# Nanobody mutations at the interface with ArtM

Target, the arginine transport ATP-binding protein ArtM from Promicromonosporaceae: MNALVEVTAASRTHGTVQVLAPTSLCLGAGQGAAVVGANGAGKSTLLRLVAGTDTPTAGTVTVLGLAAVDARLRRRTQVSRLLGAAPTYPDLTVAEHLRLVEVAWGGHHPGPGVDEALAGAHLERVRDQYPGELSSGESQLFALALTLYRPAALVLLDEPEQRLDAVWRDVARRLVLAALDRGRTVLAATHDPGLRDALADRGPVVELAAPAR

Starting nanobody (VHH): QVQLQESGGGLVMTGGSLRLSCAVSGRTSSVLAMAWFRQAPGKEREFVSGMELLVSYKYSADSVKDRFTISRDKTKNTVYLQMNSLKPEDTAVYYCAADVVFEFGEITDPDDYDYWGQGTQVTVSS

This is the structural model for those sequences.
């Protein structure tokens, strides 16, 4: 099985401060992996290295057969990411955002349709609302649903459960698992034990060590 | 697959105006966003103004948002940058860029743009 993501002893240091200790992982097509560790252990840093928006101080990061920074430039349609706040258009409704993804994919969006995606995210009641009208939990599920609605083979998620209560965390977990069931590959940084355990059945769990001083 | 050609640059006095044009050809239907960037001598290329074409959503850098306006003539496949109240600090080579990969949000990073024009010089004299 060829790896979609291959991280080999990658570390990151800013000045004299190590923010990610040397870390390795191998994620094959169709697998899910959880990145776990204490706050400040480098979970978001690892996700940024894989996304190609940061460069490792040592080691290597290969994504979709290229150095991660090159994959960011040349494999953009194959990677979808939720790394921090999800940008939205204040003048489009929830449903219109999803429809925009369908249009942008040029009639080749493999599904699900907009209604099915909204139902899976429990957003059907707010389909005609604008992003500024959503609760914080609805906003986070909307961001996750949008990220997953882009039909990229590789999905990078930084704490997709953040700001969610237990019920909404269960919805987020099921959305991630559904993406894996459709054959997508998911790398998720998470503090949620439910998501970690679900991903452990689908691939590696990478526990980040505290960085050296 | 997408070609971009800027025009309309030149020399202008402080306080003056210019309109830059970016003609888009090739696979124009694949273009999902357009932006203007600029690069002054010895500086990094920086975002000026951009537009999501499917929804006509516009965004501009804070330093120019009250003075510069991006617009589109769909029938001519041309994107414009109207620059008013020009300052010497606006002197730069201005580049048009096209994005053919949809991502939500304001796309201000040059690395998010797939195609680039050759650039047009704008010089604002005192």
């Amino acid at each position: 099985m060829n790896a979609l993501v291959e991280v080999t002893a990658a570390s990151r240091t800013h000045g004299t401060v190590q923010v990610l200790a040397p870390t390795s992982l191998c994620l094959g097509a169709g697998q899910g992996a959880a990145v776990v560790g204490a706050n400040g252990a480098g979970k978001s840093t690892l996700l940024r290295l894989v996304a190609g928006t940061d460069t490792p101080t040592a080691g290597t990061v290969t994504v979709l057969g290229l150095a991660a920074v090159d994959a960011r430039l040349r494999r953009r349609t194959q990677v979808s990411r939720l790394l921090g706040a999800a940008p939205t258009y204040p003048d489009l409704t929830v449903a219109e955002h999803l429809r925009l993804v369908e249009v942008a994919w040029g009639g080749h969006h493999p599904g699900p349709g907009v209604d099915e995606a909204l139902a899976g995210a429990h957003l059907e009641r707010v389909r005609d609302q604008y992003p500024g009208e959503l609760s914080s939990g609805e906003s986070q599920l909307f961001a996750l649903a949008l990220t997953l609605y882009r039909p990229a083979a590789l999905v990078l998620l930084d704490e997709p459960e953040q700001r969610l209560d237990a019920v909404w965390r269960d919805v987020a977990r099921r959305l991630v698992l559904a993406a894996l069931d459709r054959g997508r590959t998911v790398l998720a940084a998470t503090h949620d034990p439910g998501l970690r355990d679900a991903l452990a059945d689908r691939g590696p769990v990478v526990e980040l060590a505290a960085p050296a001083r | 697959q997408v070609q971009l050609q800027e025009s309309g640059g030149g020399l202008v006095m402080t306080g003056g105006s210019l309109r830059l044009s970016c003609a888009v050809s090739g696979r124009t239907s694949s273009v999902l966003a357009m932006a203007w960037f600029r690069q002054a001598p010895g500086k990094e290329r920086e975002f000026v103004s951009g537009m999501e074409l499917l929804v006509s959503y516009k965004y501009s850098a804070d330093s120019v948002k009250d003075r510069f306006t991006i617009s589109r003539d769909k029938t001519k496949n041309t994107v414009y940058l109207q620059m008013n109240s020009l300052k010497p600090e606006d002197t730069a080579v201005y580049y048009c860029a096209a994005d053919v990969v949809f991502e939500f949000g304001e796309i201000t990073d040059p690395d998010d743009y797939d195609y680039w024009g050759q650039g047009t010089q704008v010089t604002v004299s005192s």

The site on the target combined a largely hydrophobic surface (P87, Y89, L100, V101, A104, L146) with several arginines (R72, R76, R81, R150). The nanobody reached it mainly through its CDR2 and CDR3 loops. Residues are numbered sequentially along each chain, not by an antibody scheme.

All structures here, and all gains, losses and neutral results, were computed rather than measured. Each design added one mutation to the working design, meaning the best so far, and was compared with it.

1. D109K reversed the charge of a CDR3 aspartate that formed a salt bridge with target R72. The result was a predicted loss. The nanobody could not be placed reliably on the target, possibly because the lysine brought a positive charge close to the arginine.

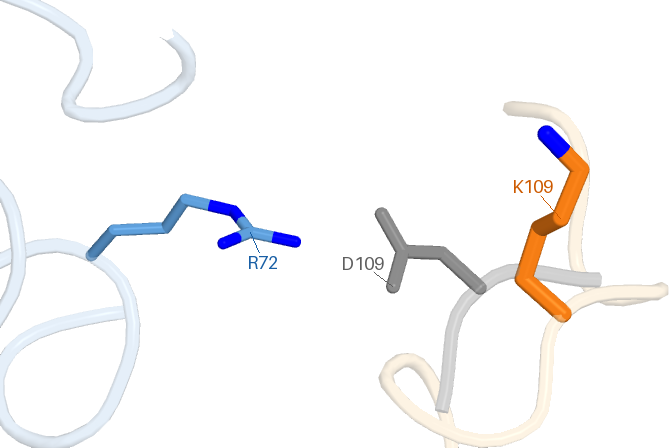
D109K beside target R72, with the old side chain in gray, the new one in orange and the target in blue. In every panel, a dashed line is a polar contact in that particular model; some don't hold up in repeat predictions, and the text doesn't count them.

2. G105M added a long side chain at a CDR3 glycine that only grazed target P87. This design was expected to be a much weaker binder. No trustworthy bound structure emerged, and so faint a contact does not explain the loss. The loop may have needed glycine's backbone flexibility, or lacked room for methionine.

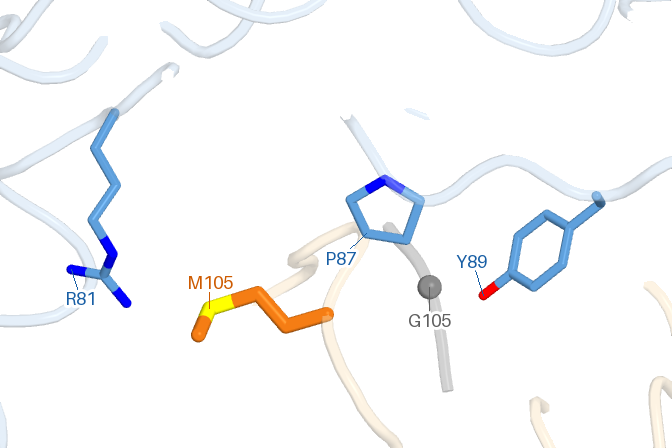
G105M with target R81, P87 and Y89.

3. D99E lengthened a CDR3 aspartate that was salt-bridged to target R76. The mutation was expected to hurt, and it left the binding geometry uncertain. Since the charge was unchanged, the likely problem was reach: an extra methylene can push a carboxylate out of position.

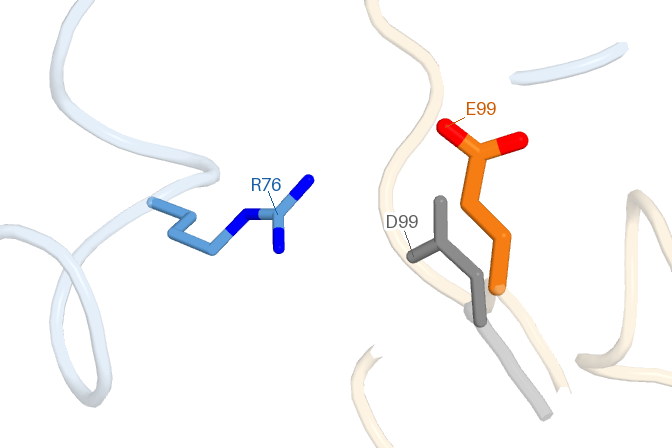
D99E next to target R76.

4. L54H replaced a CDR2 leucine that lay against L100, V103 and A104 on a target helix. A loss was predicted, with no dependable model of the new contacts. All of those target side chains are nonpolar, so they probably suited leucine better than a polar ring in need of hydrogen-bond partners.

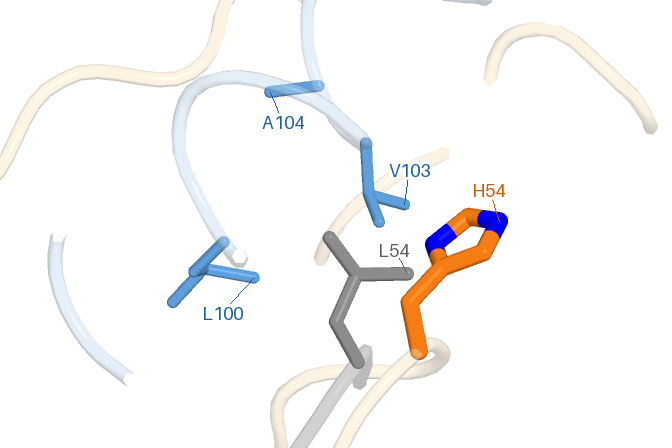
L54H with target L100, V103 and A104.

5. D111S removed a CDR3 carboxylate that paired with target R72, from a residue that also rested on target L73. Predicted binding stayed about the same, and the mutation was not kept. The serine only brushed those residues, and binder E52 lost its hydrogen bond to target Y89. The salt bridge may have been dispensable because binder D109 and D112 also engaged R72.

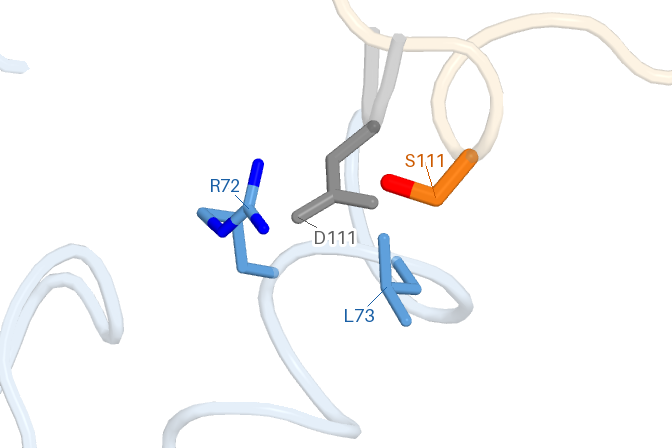
D111S beside target R72 and L73.

6. D112E extended a CDR3 aspartate that had a salt bridge to target R72 and a backbone hydrogen bond to target R76. The design was expected to be a weaker binder. Its position on the target was unresolved. As at position 99, keeping the charge was not enough, which suggested that the shorter side chain fitted the spacing of the arginines better.

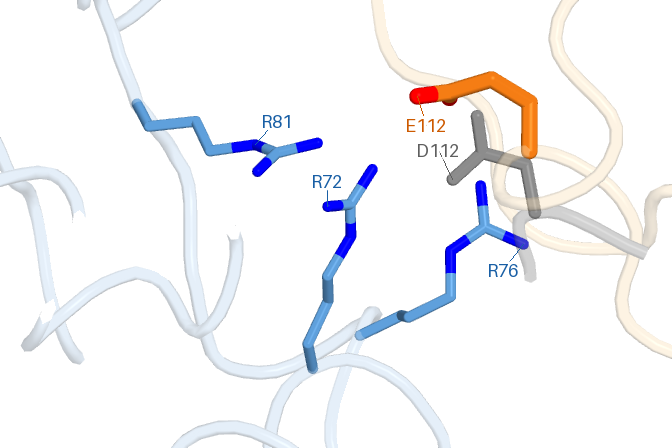
D112E with target R72, R76 and R81.

7. D114S put serine in place of a CDR3 aspartate that formed a salt bridge with target R76. This gave a predicted gain and became the working design. S114 had no persistent target contact in this model. Elsewhere, binder Y57 gained a hydrogen bond to target D91, while binder E52 stopped packing against target Y89. With binder D99 and E103 already paired to R76, removing another acid may have eased repulsion within the loop, though the contacts did not settle the cause.

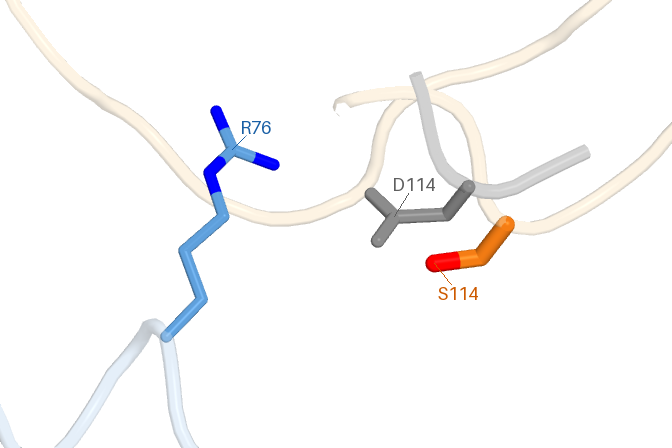
D114S next to target R76.

8. F104S shrank a CDR3 phenylalanine that sat among target P87, Y89, H97, L100, V101 and L146. The predicted loss was large, and no convincing complex was found. Those residues formed a mostly hydrophobic pocket, which a small, polar serine probably could not fill.

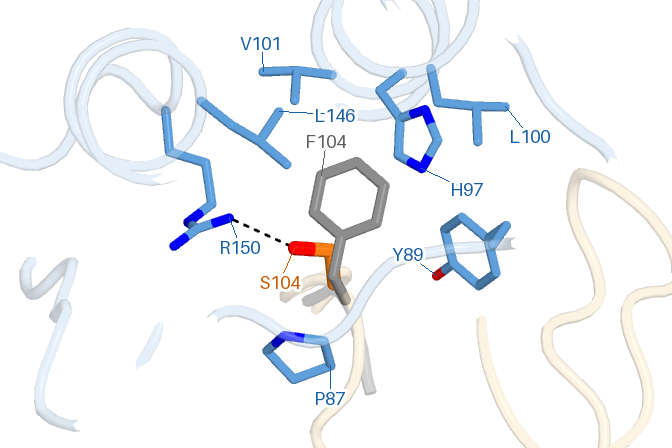
F104S with target P87, Y89, H97, L100, V101, L146 and R150.

9. D109E kept the charge but lengthened the CDR3 aspartate paired with target R72. It was predicted to be roughly neutral, so the working design retained D109. The glutamate made no lasting target contact. Binder E52 lost its hydrogen bond to target Y89, and binder Y57 lost both its packing against target P90 and its hydrogen bond to target D91. Taken with D109K, this suggested that avoiding a positive charge here mattered more than the salt bridge itself.

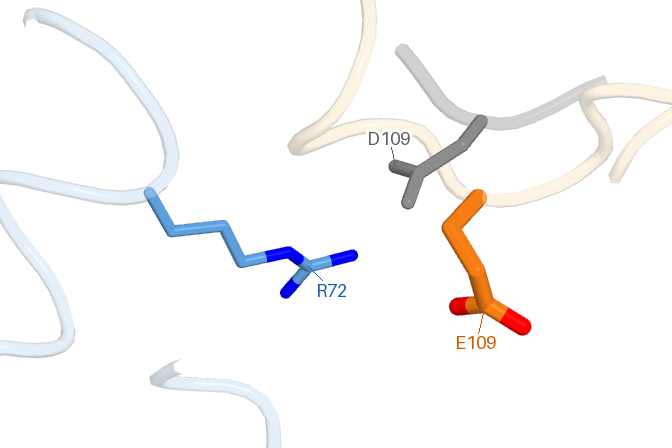
D109E beside target R72.

10. F104N exchanged the CDR3 ring lodged among target P87, Y89, H97, L100, V101 and L146 for an amide. The mutation was expected to hurt badly. New contacts could not be assigned with confidence. Asparagine is larger than serine, but it probably still left space empty, and burying its amide among nonpolar groups would be costly.

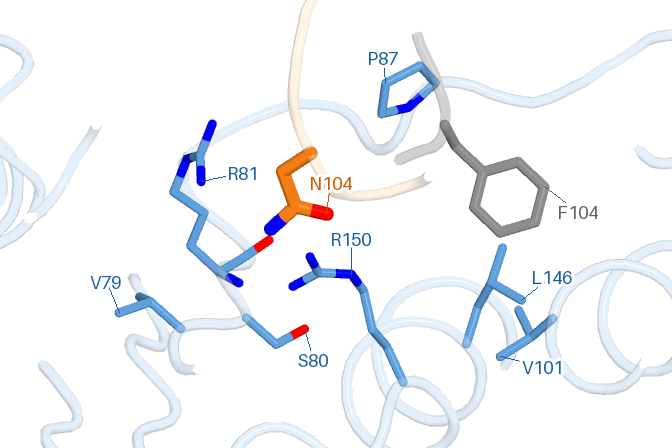
F104N laid onto the earlier design's pose, with target V79, S80, R81, P87, V101, L146 and R150.

11. Y57R changed a CDR2 tyrosine that lay along target Y89, P90 and D91 and hydrogen-bonded to D91, including its backbone. The design was expected to be a stronger binder, and Y57R joined D114S in the working design. The arginine still leaned on Y89 and now formed a salt bridge with D91, a plausible source of the gain.

CDR3 contacts shifted too. Binder F102, F104 and E106 gained packing against target Y89, T88 and P87, respectively. Binder V101 lost its backbone hydrogen bond to target R76, binder F102 its contact with target A104, and binder E103 its salt bridge to target R81.

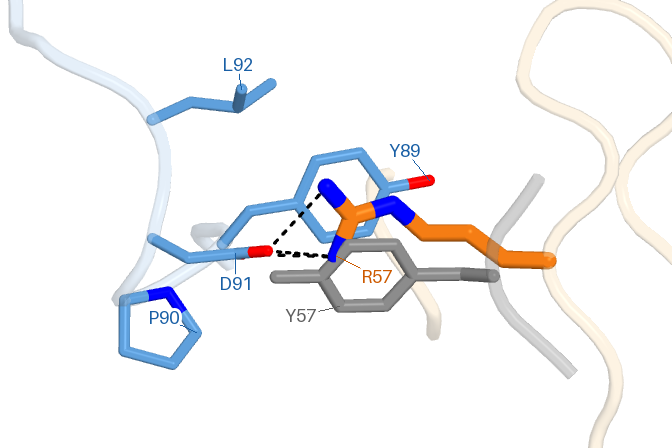
Y57R with target Y89, P90, D91 and L92.

12. F104I substituted a branched aliphatic side chain for the CDR3 phenylalanine, which by then touched target P87, T88, Y89, H97, L100, V101 and L146. The outcome was a predicted loss. Isoleucine kept the target loop residues P87, T88 and Y89 but no longer reached the helical ones.

Binder F102 lost its backbone hydrogen bond to target R150, and binder E106 left target P87. Binder S114 lost a hydrogen bond it had acquired to the backbone of target L73. Salt bridges from binder E103 and E106 to target R81, and renewed contact between binder F102 and target A104, did not compensate. Hydrophobicity apparently preserved part of the fit, while filling the pocket took the larger ring.

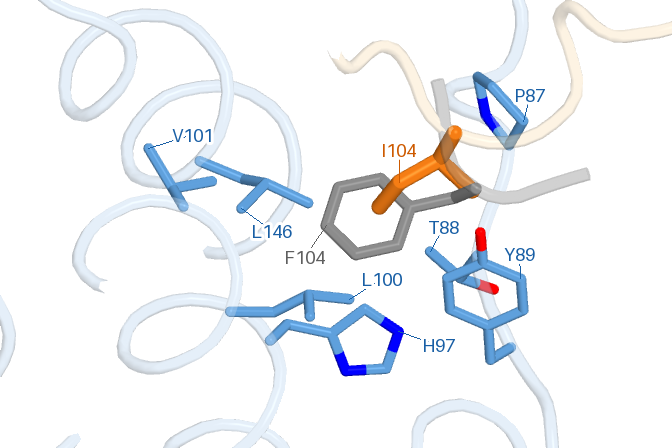
F104I with target P87, T88, Y89, H97, L100, V101 and L146.

13. F102L made an aliphatic substitution at a nearby CDR3 phenylalanine, which touched target Y89 and L100 and had a backbone hydrogen bond to target R150. The mutation was expected to help and was carried forward. Leucine kept L100 and the hydrogen bond, and traded Y89 for target A104, while binder F104 lost contact with target L100. The smaller side chain may have sat more comfortably against the helix, although the contacts alone did not explain the gain.

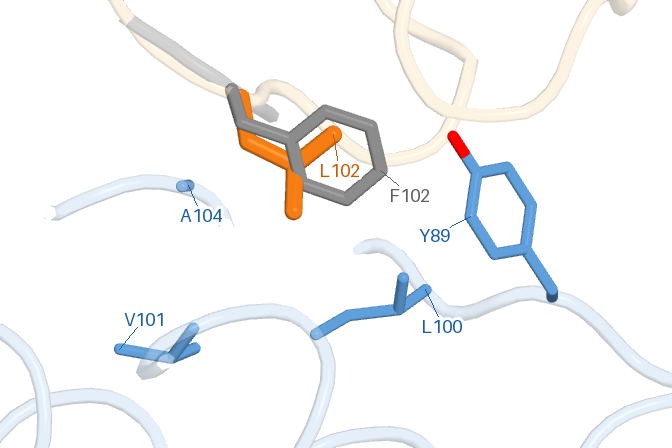
F102L with target Y89, L100, V101 and A104.

14. F104H placed an imidazole where the CDR3 phenyl ring met target P87, T88, Y89, H97 and L146. A large loss was predicted, and the bound arrangement could not be established. A flat aromatic ring alone seemed insufficient. Like serine and asparagine, histidine was probably too polar for the pocket, as well as smaller than phenylalanine.

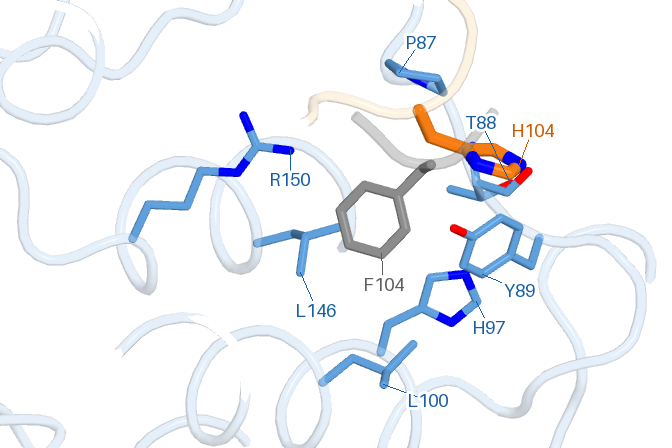
F104H laid onto the earlier design's pose, with target P87, T88, Y89, H97, L100, L146 and R150.

15. E103D shortened a CDR3 glutamate that was salt-bridged to target R76. Little change in binding was predicted, and E103 stayed. Aspartate made the same salt bridge, so this position appeared to tolerate either length of acid.

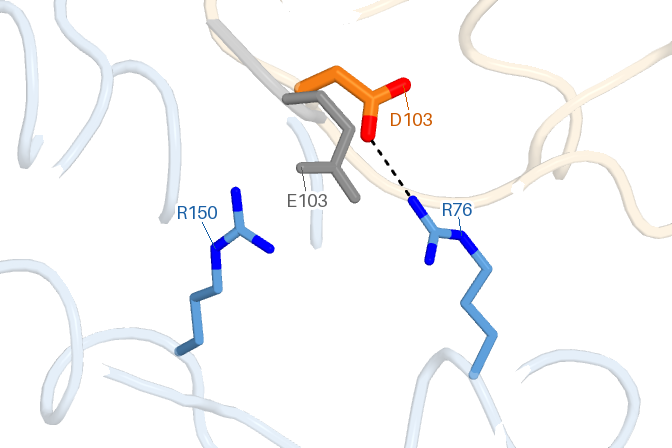
E103D beside target R76 and R150.

The best design overall was design 13, which carried Y57R, F102L and D114S. It was expected to be a much stronger binder than the starting nanobody, and its interface was modelled with confidence.

Final sequence: QVQLQESGGGLVMTGGSLRLSCAVSGRTSSVLAMAWFRQAPGKEREFVSGMELLVSRKYSADSVKDRFTISRDKTKNTVYLQMNSLKPEDTAVYYCAADVVLEFGEITDPDDYSYWGQGTQVTVSS

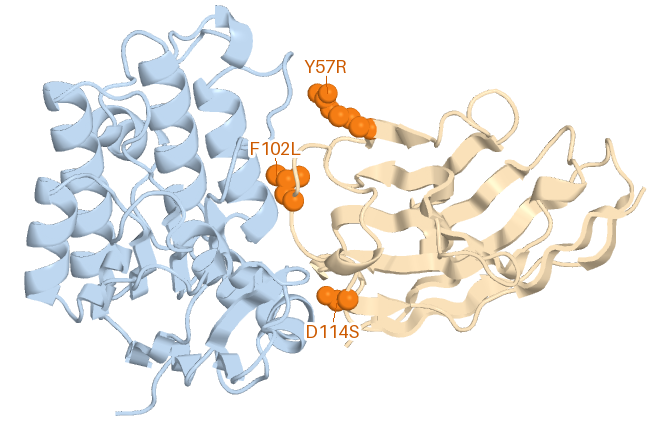
The whole final complex, with the target in pale blue, the nanobody in pale orange and the side chains changed by Y57R, F102L and D114S as orange spheres.

For this target, the predictions favored a large, nonpolar ring at binder position 104, in the pocket bounded by target P87, Y89, H97 and L146. Phenylalanine did best: isoleucine brought a predicted loss, and each polar replacement a large one. Next to it, glycine at 105 was strongly preferred to methionine. Against the target helix bearing L100 and A104, leucine was favored at both binder positions, over histidine at 54 and over phenylalanine at 102.

Around that core, the predictions favored well-placed charges on the binder: arginine at 57 facing target D91, and aspartates at 99 and 112 facing target R76 and R72. Either acid served at 103 and 109. Not every salt bridge appeared useful, since serine was about equal to aspartate at 111 and preferred at 114. The changes to avoid were smaller or polar residues at 104, bulk at 105, a polar ring at 54, longer acids at 99 or 112, and a positive charge at 109.